# Reading a target's surface through a nanobody

The surface in question belongs to an ankyrin repeat domain-containing protein from Bdellovibrionales. It is mostly helical, with a strand at one edge and loops linking the pieces, and it mixes leucine, valine and alanine with polar and charged side chains. A 121-residue nanobody covers it.

Target: MLKGFNSDVEFDGRTYHVQTEDWGQRNPFLVSRVFLHGAVLRTLKTSYTDVLPEALAKDKQALHLAMELQHQKILDLLLSGKLVN

Starting nanobody: EVQLVESGGGLVQPGGSLRLSCAASGSISSKFLLAWYRQAPGKGRELVAGILSNGRTYYADSVKGRFTISRDNAKNTLYLQMNSLRPEDTAVYYCAFSLPFSLEGSSNYYWGQGTLVTVSS

Structure prediction before any mutation:
Amino acid sequence: MLKGFNSDVEFDGRTYHVQTEDWGQRNPFLVSRVFLHGAVLRTLKTSYTDVLPEALAKDKQALHLAMELQHQKILDLLLSGKLVN
Amino acid sequence: EVQLVESGGGLVQPGGSLRLSCAASGSISSKFLLAWYRQAPGKGRELVAGILSNGRTYYADSVKGRFTISRDNAKNTLYLQMNSLRPEDTAVYYCAFSLPFSLEGSSNYYWGQGTLVTVSS
């Protein structure tokens, strides 16, 4: 399992927490959750092979980059108002 | 929608060189993986080379030391320099780009139509 990402962002007067985790090779998903006031608003799952060929799906550096880019994209969508409500 | 167009394929003798290009209709700097695949007659499509958005590269063992993947983000173009070509390199070569994340569950990959490379004496 790879070290995940956590961010707080403000949008429309509210503070959201975004967490992105790697569930590991036995459950090969990069999973992001968006929280408001401690409640999960969205859960977003990406399988390893959705973004990498099988030959690269075990490469830790490639997976960590995919996780970082997923996290950043979710923050961008949230700040543009395209992710919630 | 991003469209990908390969060029540079052709007939070459063993030991020769070719440079393939893949022109994209949109930005390649926002993509996660930029890759070349190939498919020989009667075989499955296989990864040949890839470059990640951070510049890290990958090569299939069969092409290491002979092929070089590169990109030009300003021109939205991916390249494959193929040197010391062998008859077993004969295939249709496809470029492909992947996205780092997609909200709507659509495909994370875009594919070109392919360019034929024939290595024959």

All structures here are computed, and every change in binding is a model's prediction rather than a measurement. Each round makes swaps in the baseline, the best nanobody so far. Residues are numbered sequentially along each chain, not by an antibody scheme.

## 1. L33T and R56Y

Problem: Leu33, in the nanobody's CDR1 loop, rests on target Pro53. Arg56, in CDR2, forms a salt bridge with target Asp59 and a hydrogen bond with Gln61. Is predicted binding lower or higher after L33T and R56Y?

Solution: Far lower, and the model cannot place the nanobody reliably. Losing either a hydrophobic contact or a charge pair could be responsible.

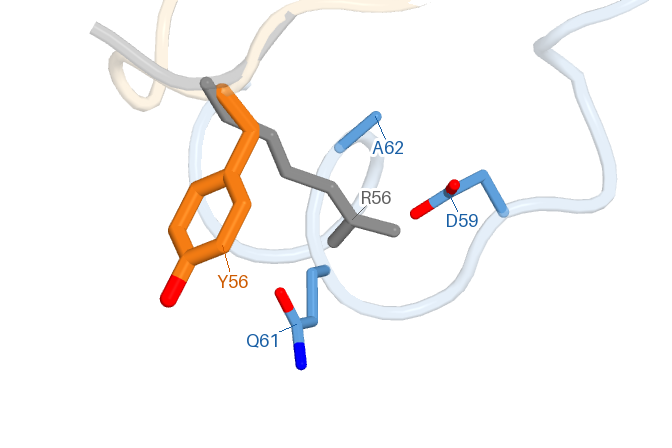
R56Y near target Asp59, Gln61 and Ala62, overlaid on the baseline's pose, with the old side chain gray, the new one orange and target residues blue. Each close-up shows one of several predicted models, with close polar atoms joined by dashes; only those that persist from model to model count as bonds in the text.

## 2. L99F and L103I

Problem: In CDR3, Leu99 grazes target Val51 and Leu103 contacts target Leu77. Is a gain, loss or no change expected from L99F and L103I?

Solution: A loss. Phe99 stays peripheral, Ile103 adds target Leu44, and nanobody Tyr109 reaches target Leu52. These extra contacts do not explain the drop.

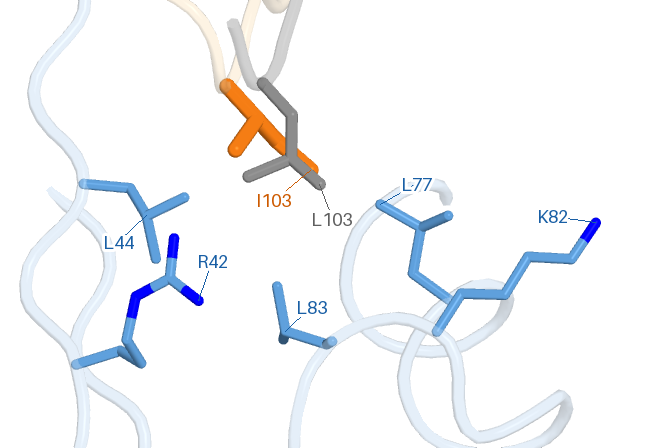
L103I with target Arg42, Leu44, Leu77, Lys82 and Leu83.

## 3. N108V and Y109V

Problem: Later in CDR3, Asn108 lies against target Asp50 and Val51, and Tyr109 also meets Val51. How do N108V and Y109V compare with the baseline?

Solution: They probably underperform it. Neither valine keeps a steady contact. Nanobody Ser107 gains hydrogen bonds to target Asp50, but Ser98 loses its bond to the target's Val51 backbone. The valines may be too short to reach.

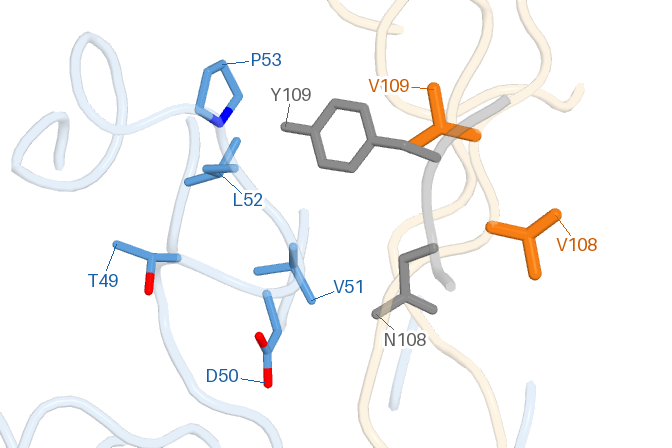
N108V and Y109V beside target Thr49 through Pro53.

## 4. F32R

Problem: Phe32 of CDR1 nestles among target Val51, Leu52, Leu65, Ala66 and Leu69. Does F32R weaken or strengthen predicted binding?

Solution: It weakens it severely, leaving no trustworthy binding pose. Those neighbours are all nonpolar, so arginine would likely bury a charge with nothing to balance it.

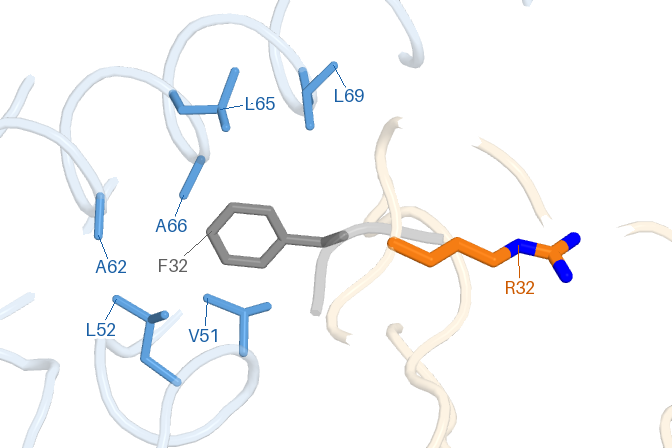
F32R overlaid on the baseline's pose, among target Val51, Leu52, Ala62, Leu65, Ala66 and Leu69.

## 5. L52F

Problem: The nanobody's own Leu52, in CDR2, touches target Ala62. Does L52F compromise modelled recognition?

Solution: No, recognition improves. Phe52 keeps Ala62 and extends to target Leu52, Leu56 and Leu65, apparently filling hydrophobic space that leucine leaves open. Nanobody Tyr37 also meets target Pro53, and Tyr109 hydrogen-bonds to the target's Leu52 backbone. L52F joins the baseline.

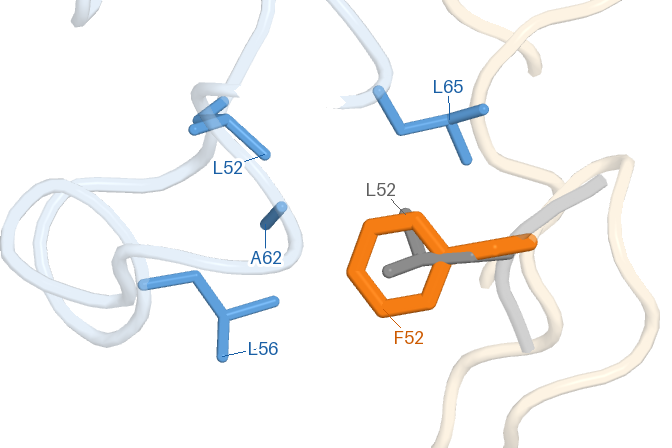
L52F with target Leu52, Leu56, Ala62 and Leu65.

## 6. R56Y

Problem: Nanobody Arg56 still pairs with target Asp59 and hydrogen-bonds to Gln61. Is the target predicted to be held more firmly with R56Y alone?

Solution: No, much less firmly. Tyr56 touches both residues and hydrogen-bonds to Asp59, while nanobody Tyr109 loses target Val51. A neutral hydroxyl seems a poor substitute for a positive charge opposite aspartate.

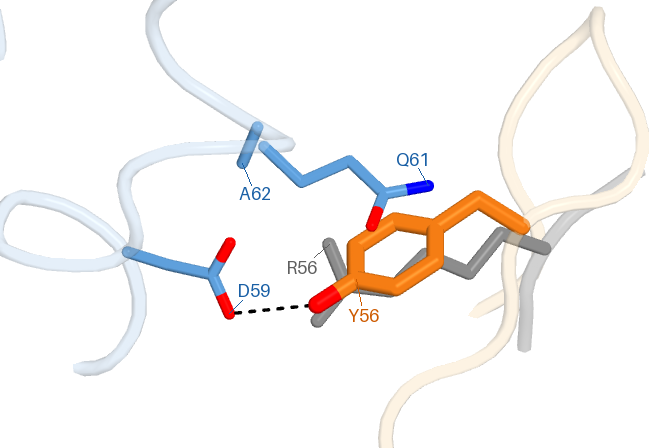
R56Y facing target Asp59, Gln61 and Ala62.

## 7. L33Q and Y109F

Problem: Nanobody Leu33 covers target Pro53. Tyr109 touches target Val51 and Leu52, bonding to the latter's backbone. Is computed binding lower or higher after L33Q and Y109F?

Solution: Much lower, with no dependable pose. Glutamine brings a polar amide to a nonpolar contact, and phenylalanine lacks tyrosine's hydroxyl. Either could contribute.

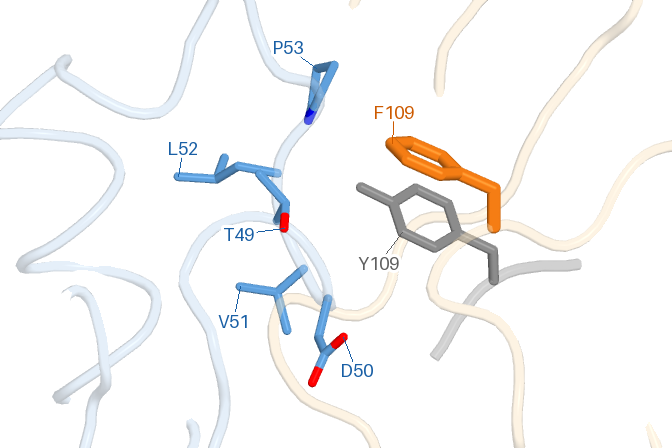
Y109F overlaid on the baseline's pose, beside target Thr49 through Pro53.

## 8. L33Y

Problem: Target Pro53 is nanobody Leu33's partner. Is a gain, loss or no change predicted from L33Y?

Solution: A large loss, and the model settles on no convincing complex. Together with the threonine and glutamine rounds, this suggests that the spot suits leucine's particular size and nonpolar shape.

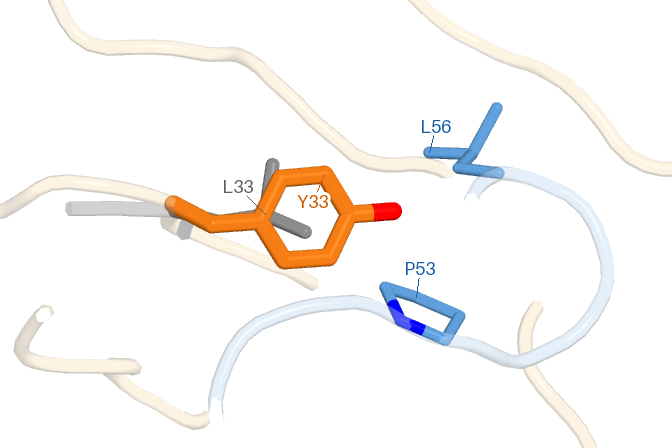
L33Y near target Pro53 and Leu56.

## 9. L99E

Problem: Leu99 in CDR3 only brushes target Val51. How does L99E compare with the baseline?

Solution: It probably matches it. Glu99 is equally marginal, so its charge can presumably stay in water. Nanobody Tyr37 leaves target Pro53 at no evident cost. The baseline keeps leucine.

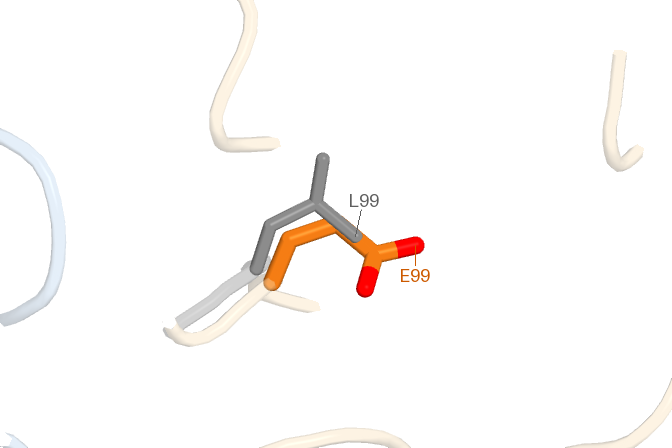
L99E, with no target residue close enough to draw.

## 10. N54I and Y109H

Problem: Asn54 in CDR2 leans on target Leu65, while nanobody Tyr109 engages target Val51 and Leu52. Do N54I and Y109H weaken or strengthen modelled binding?

Solution: They weaken it sharply. Ile54 keeps Leu65, but His109 merely skims target Asp50. Nanobody Asn108 gains a bond to Asp50's backbone, Ser98 loses its bond to target Val51, and Phe52 loses target Leu52. Disturbance around this target segment may be the cause, though neither swap is isolated.

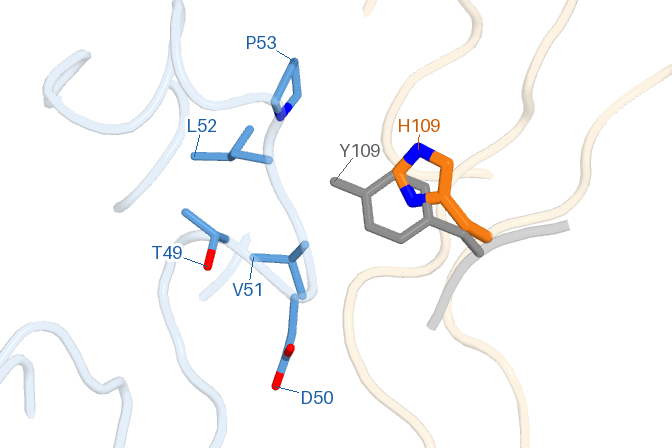
Y109H beside target Thr49 through Pro53.

## 11. S53T

Problem: Ser53 in CDR2 hovers at the edge of target Leu65 and Leu69. Does S53T compromise predicted recognition?

Solution: No, recognition is about the same. Thr53 settles against Leu65, while nanobody Tyr37 loses target Pro53. An added methyl group may be too little to matter, and serine stays.

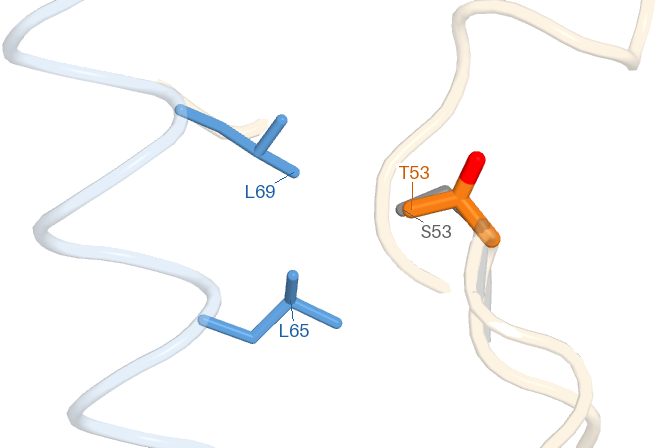
S53T with target Leu65 and Leu69.

## 12. F32Y and L33F

Problem: Nanobody Phe32 occupies the target's nonpolar patch between Val51 and Leu69, and Leu33 sits on target Pro53. Are F32Y and L33F expected to hold the target more firmly?

Solution: No, far less firmly. Tyr32 keeps its neighbours and hydrogen-bonds to the target's Ala62 backbone. Phe33 adds target Leu56, and nanobody Tyr37 loses Pro53. The contacts hardly account for such a fall, although a ring at 33 echoes round 8.

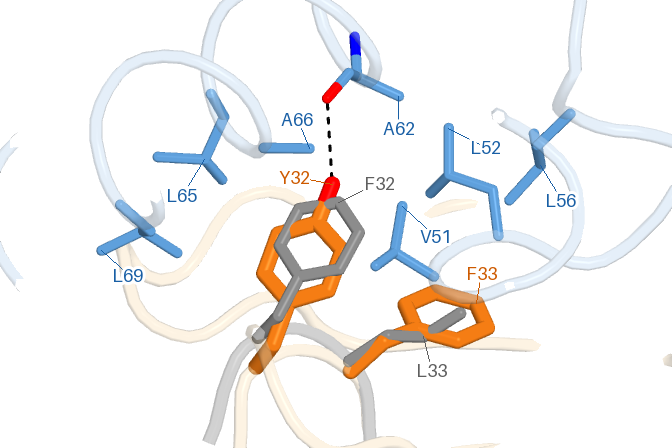
F32Y and L33F with target Val51, Leu52, Leu56, Ala62, Leu65, Ala66 and Leu69.

## 13. Y58I and P100F

Problem: Tyr58 in CDR2 contacts target Leu56, and Pro100 in CDR3 contacts target Leu69. Is predicted binding lower or higher after Y58I and P100F?

Solution: Far lower. Ile58 retains Leu56, but Phe100 trades Leu69 for target Val51, Gln70 and Lys73, and nanobody Phe101 loses Gln70. Proline's rigidity may help shape CDR3, though the smaller side chain at 58 could also hurt.

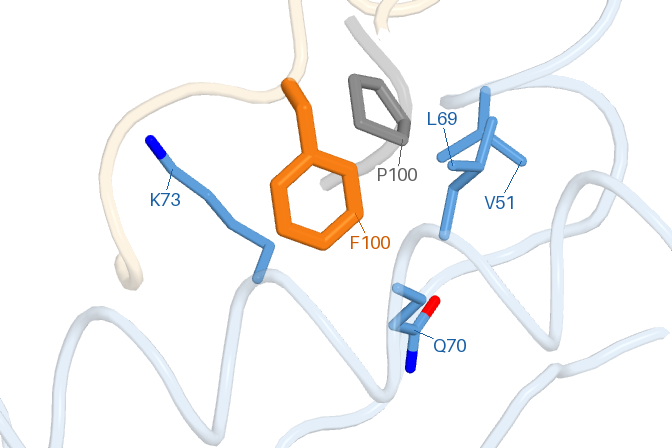
P100F with target Val51, Leu69, Gln70 and Lys73.

## 14. S53I and S98T

Problem: Nanobody Ser53 is just within reach of target Leu65 and Leu69. Ser98, in CDR3, hydrogen-bonds to the target's Val51 backbone. Is a gain, loss or no change expected from S53I and S98T?

Solution: A gain. Ile53 presses on Leu65, and Thr98 exchanges the hydrogen bond for packing against Val51, which nanobody Tyr109 gives up. Extra nonpolar surface plausibly suits both sites, but the credit cannot be divided. Both swaps enter the baseline.

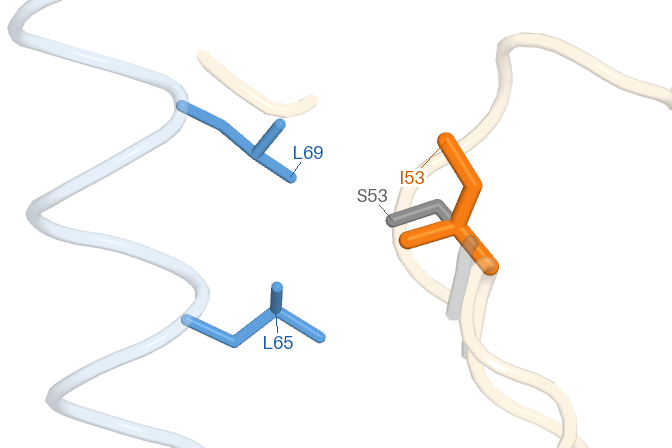
S53I with target Leu65 and Leu69.

## 15. F32G and N54W

Problem: Nanobody Phe32 spans the target's hydrophobic patch, and Asn54 adjoins it at target Leu65. How do F32G and N54W compare with the baseline?

Solution: They probably underperform it badly, and no reliable pose emerges. Glycine would leave the patch empty, while tryptophan may crowd its rim.

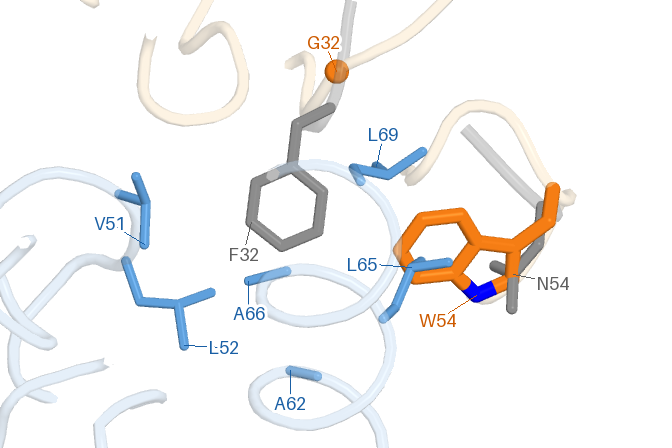
F32G and N54W overlaid on the baseline's pose, with target Val51, Leu52, Ala62, Leu65, Ala66 and Leu69.

## 16. F32V and I53L

Problem: Nanobody Phe32 reaches from target Val51 to Leu69, and Ile53 rests on target Leu65. Do F32V and I53L weaken or strengthen computed binding?

Solution: They weaken it greatly. Val32 reaches only target Ala66, and Leu53 shifts to Leu69. CDR3 gains some contacts, but nanobody Phe52 loses target Leu52 and Asn54 loses Leu65. Valine is likely too small for the patch, although I53L may share the blame.

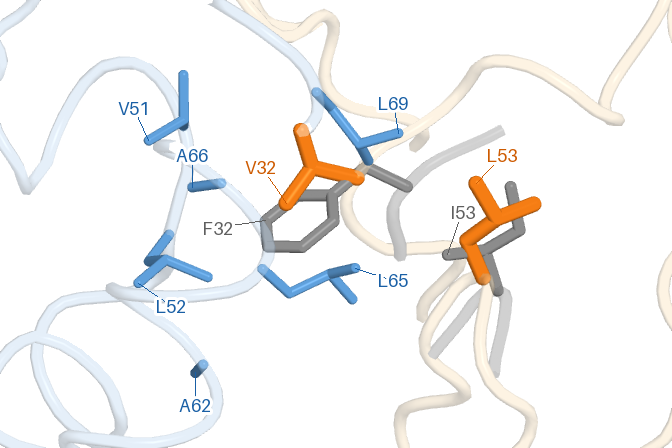
F32V and I53L with target Val51, Leu52, Ala62, Leu65, Ala66 and Leu69.

## 17. N108L and Y109R

Problem: Nanobody Asn108 now touches target Asp50, and Tyr109 hydrogen-bonds to the target's Leu52 backbone. Do N108L and Y109R compromise predicted recognition?

Solution: No, recognition improves. Leu108 covers target Asp50 and Val51, perhaps supplying reach that valine lacked. Arg109 only skims target Thr49 through Pro53, so tyrosine's hydrogen bond appears dispensable here. Neither swap is tested alone, and both are kept.

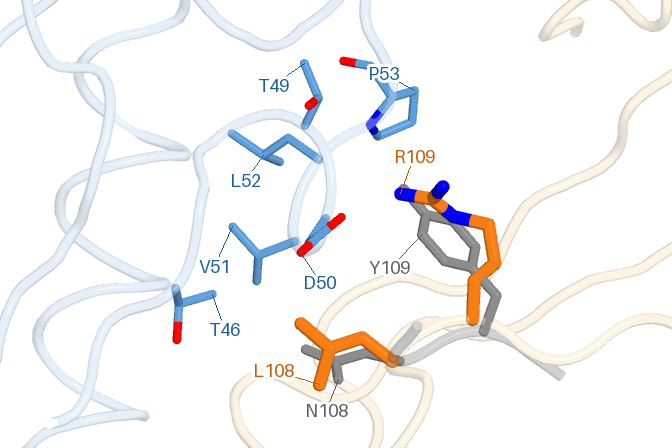
N108L and Y109R with target Thr46 and Thr49 through Pro53.

## What this target wants

The best design carries L52F, S53I, S98T, N108L and Y109R. Its modelled interface is confident, and it is predicted to bind far better than the starting nanobody.

Final nanobody: EVQLVESGGGLVQPGGSLRLSCAASGSISSKFLLAWYRQAPGKGRELVAGIFINGRTYYADSVKGRFTISRDNAKNTLYLQMNSLRPEDTAVYYCAFTLPFSLEGSSLRYWGQGTLVTVSS

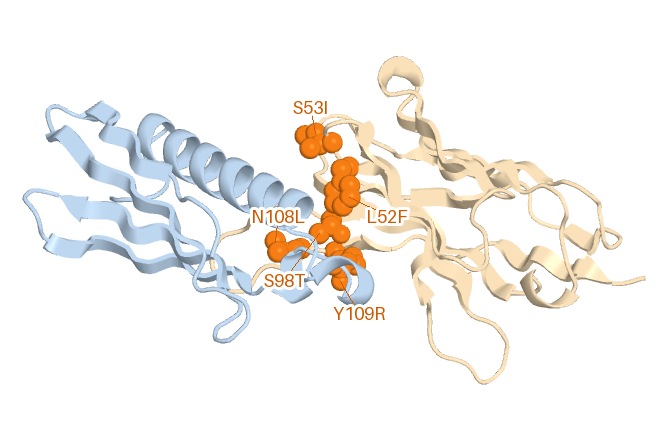
The final complex, with the target pale blue, the nanobody pale orange and side chains changed from the start as orange spheres.

The predictions favor a closely fitted hydrophobic core. That means nanobody Phe32 among target Val51, Leu52, Leu65, Ala66 and Leu69, Phe52 filling the space toward target Leu56 and Ala62, and Leu33 on target Pro53. At the rim, they favor a positive Arg56 opposite target Asp59.

Added nonpolar contact looks useful, with Ile53 on target Leu65 and Thr98 and Leu108 on target Val51, though each arrives in a paired swap. CDR3 retains Pro100 on target Leu69, Leu103 by target Leu77, and the untested Phe101 between target Leu44 and Ile74. Peripheral position 99 tolerates a charge.

The predictions discourage charged or small side chains at nanobody position 32, polar or aromatic ones at 33, and trading Arg56's salt bridge for a neutral hydrogen bond.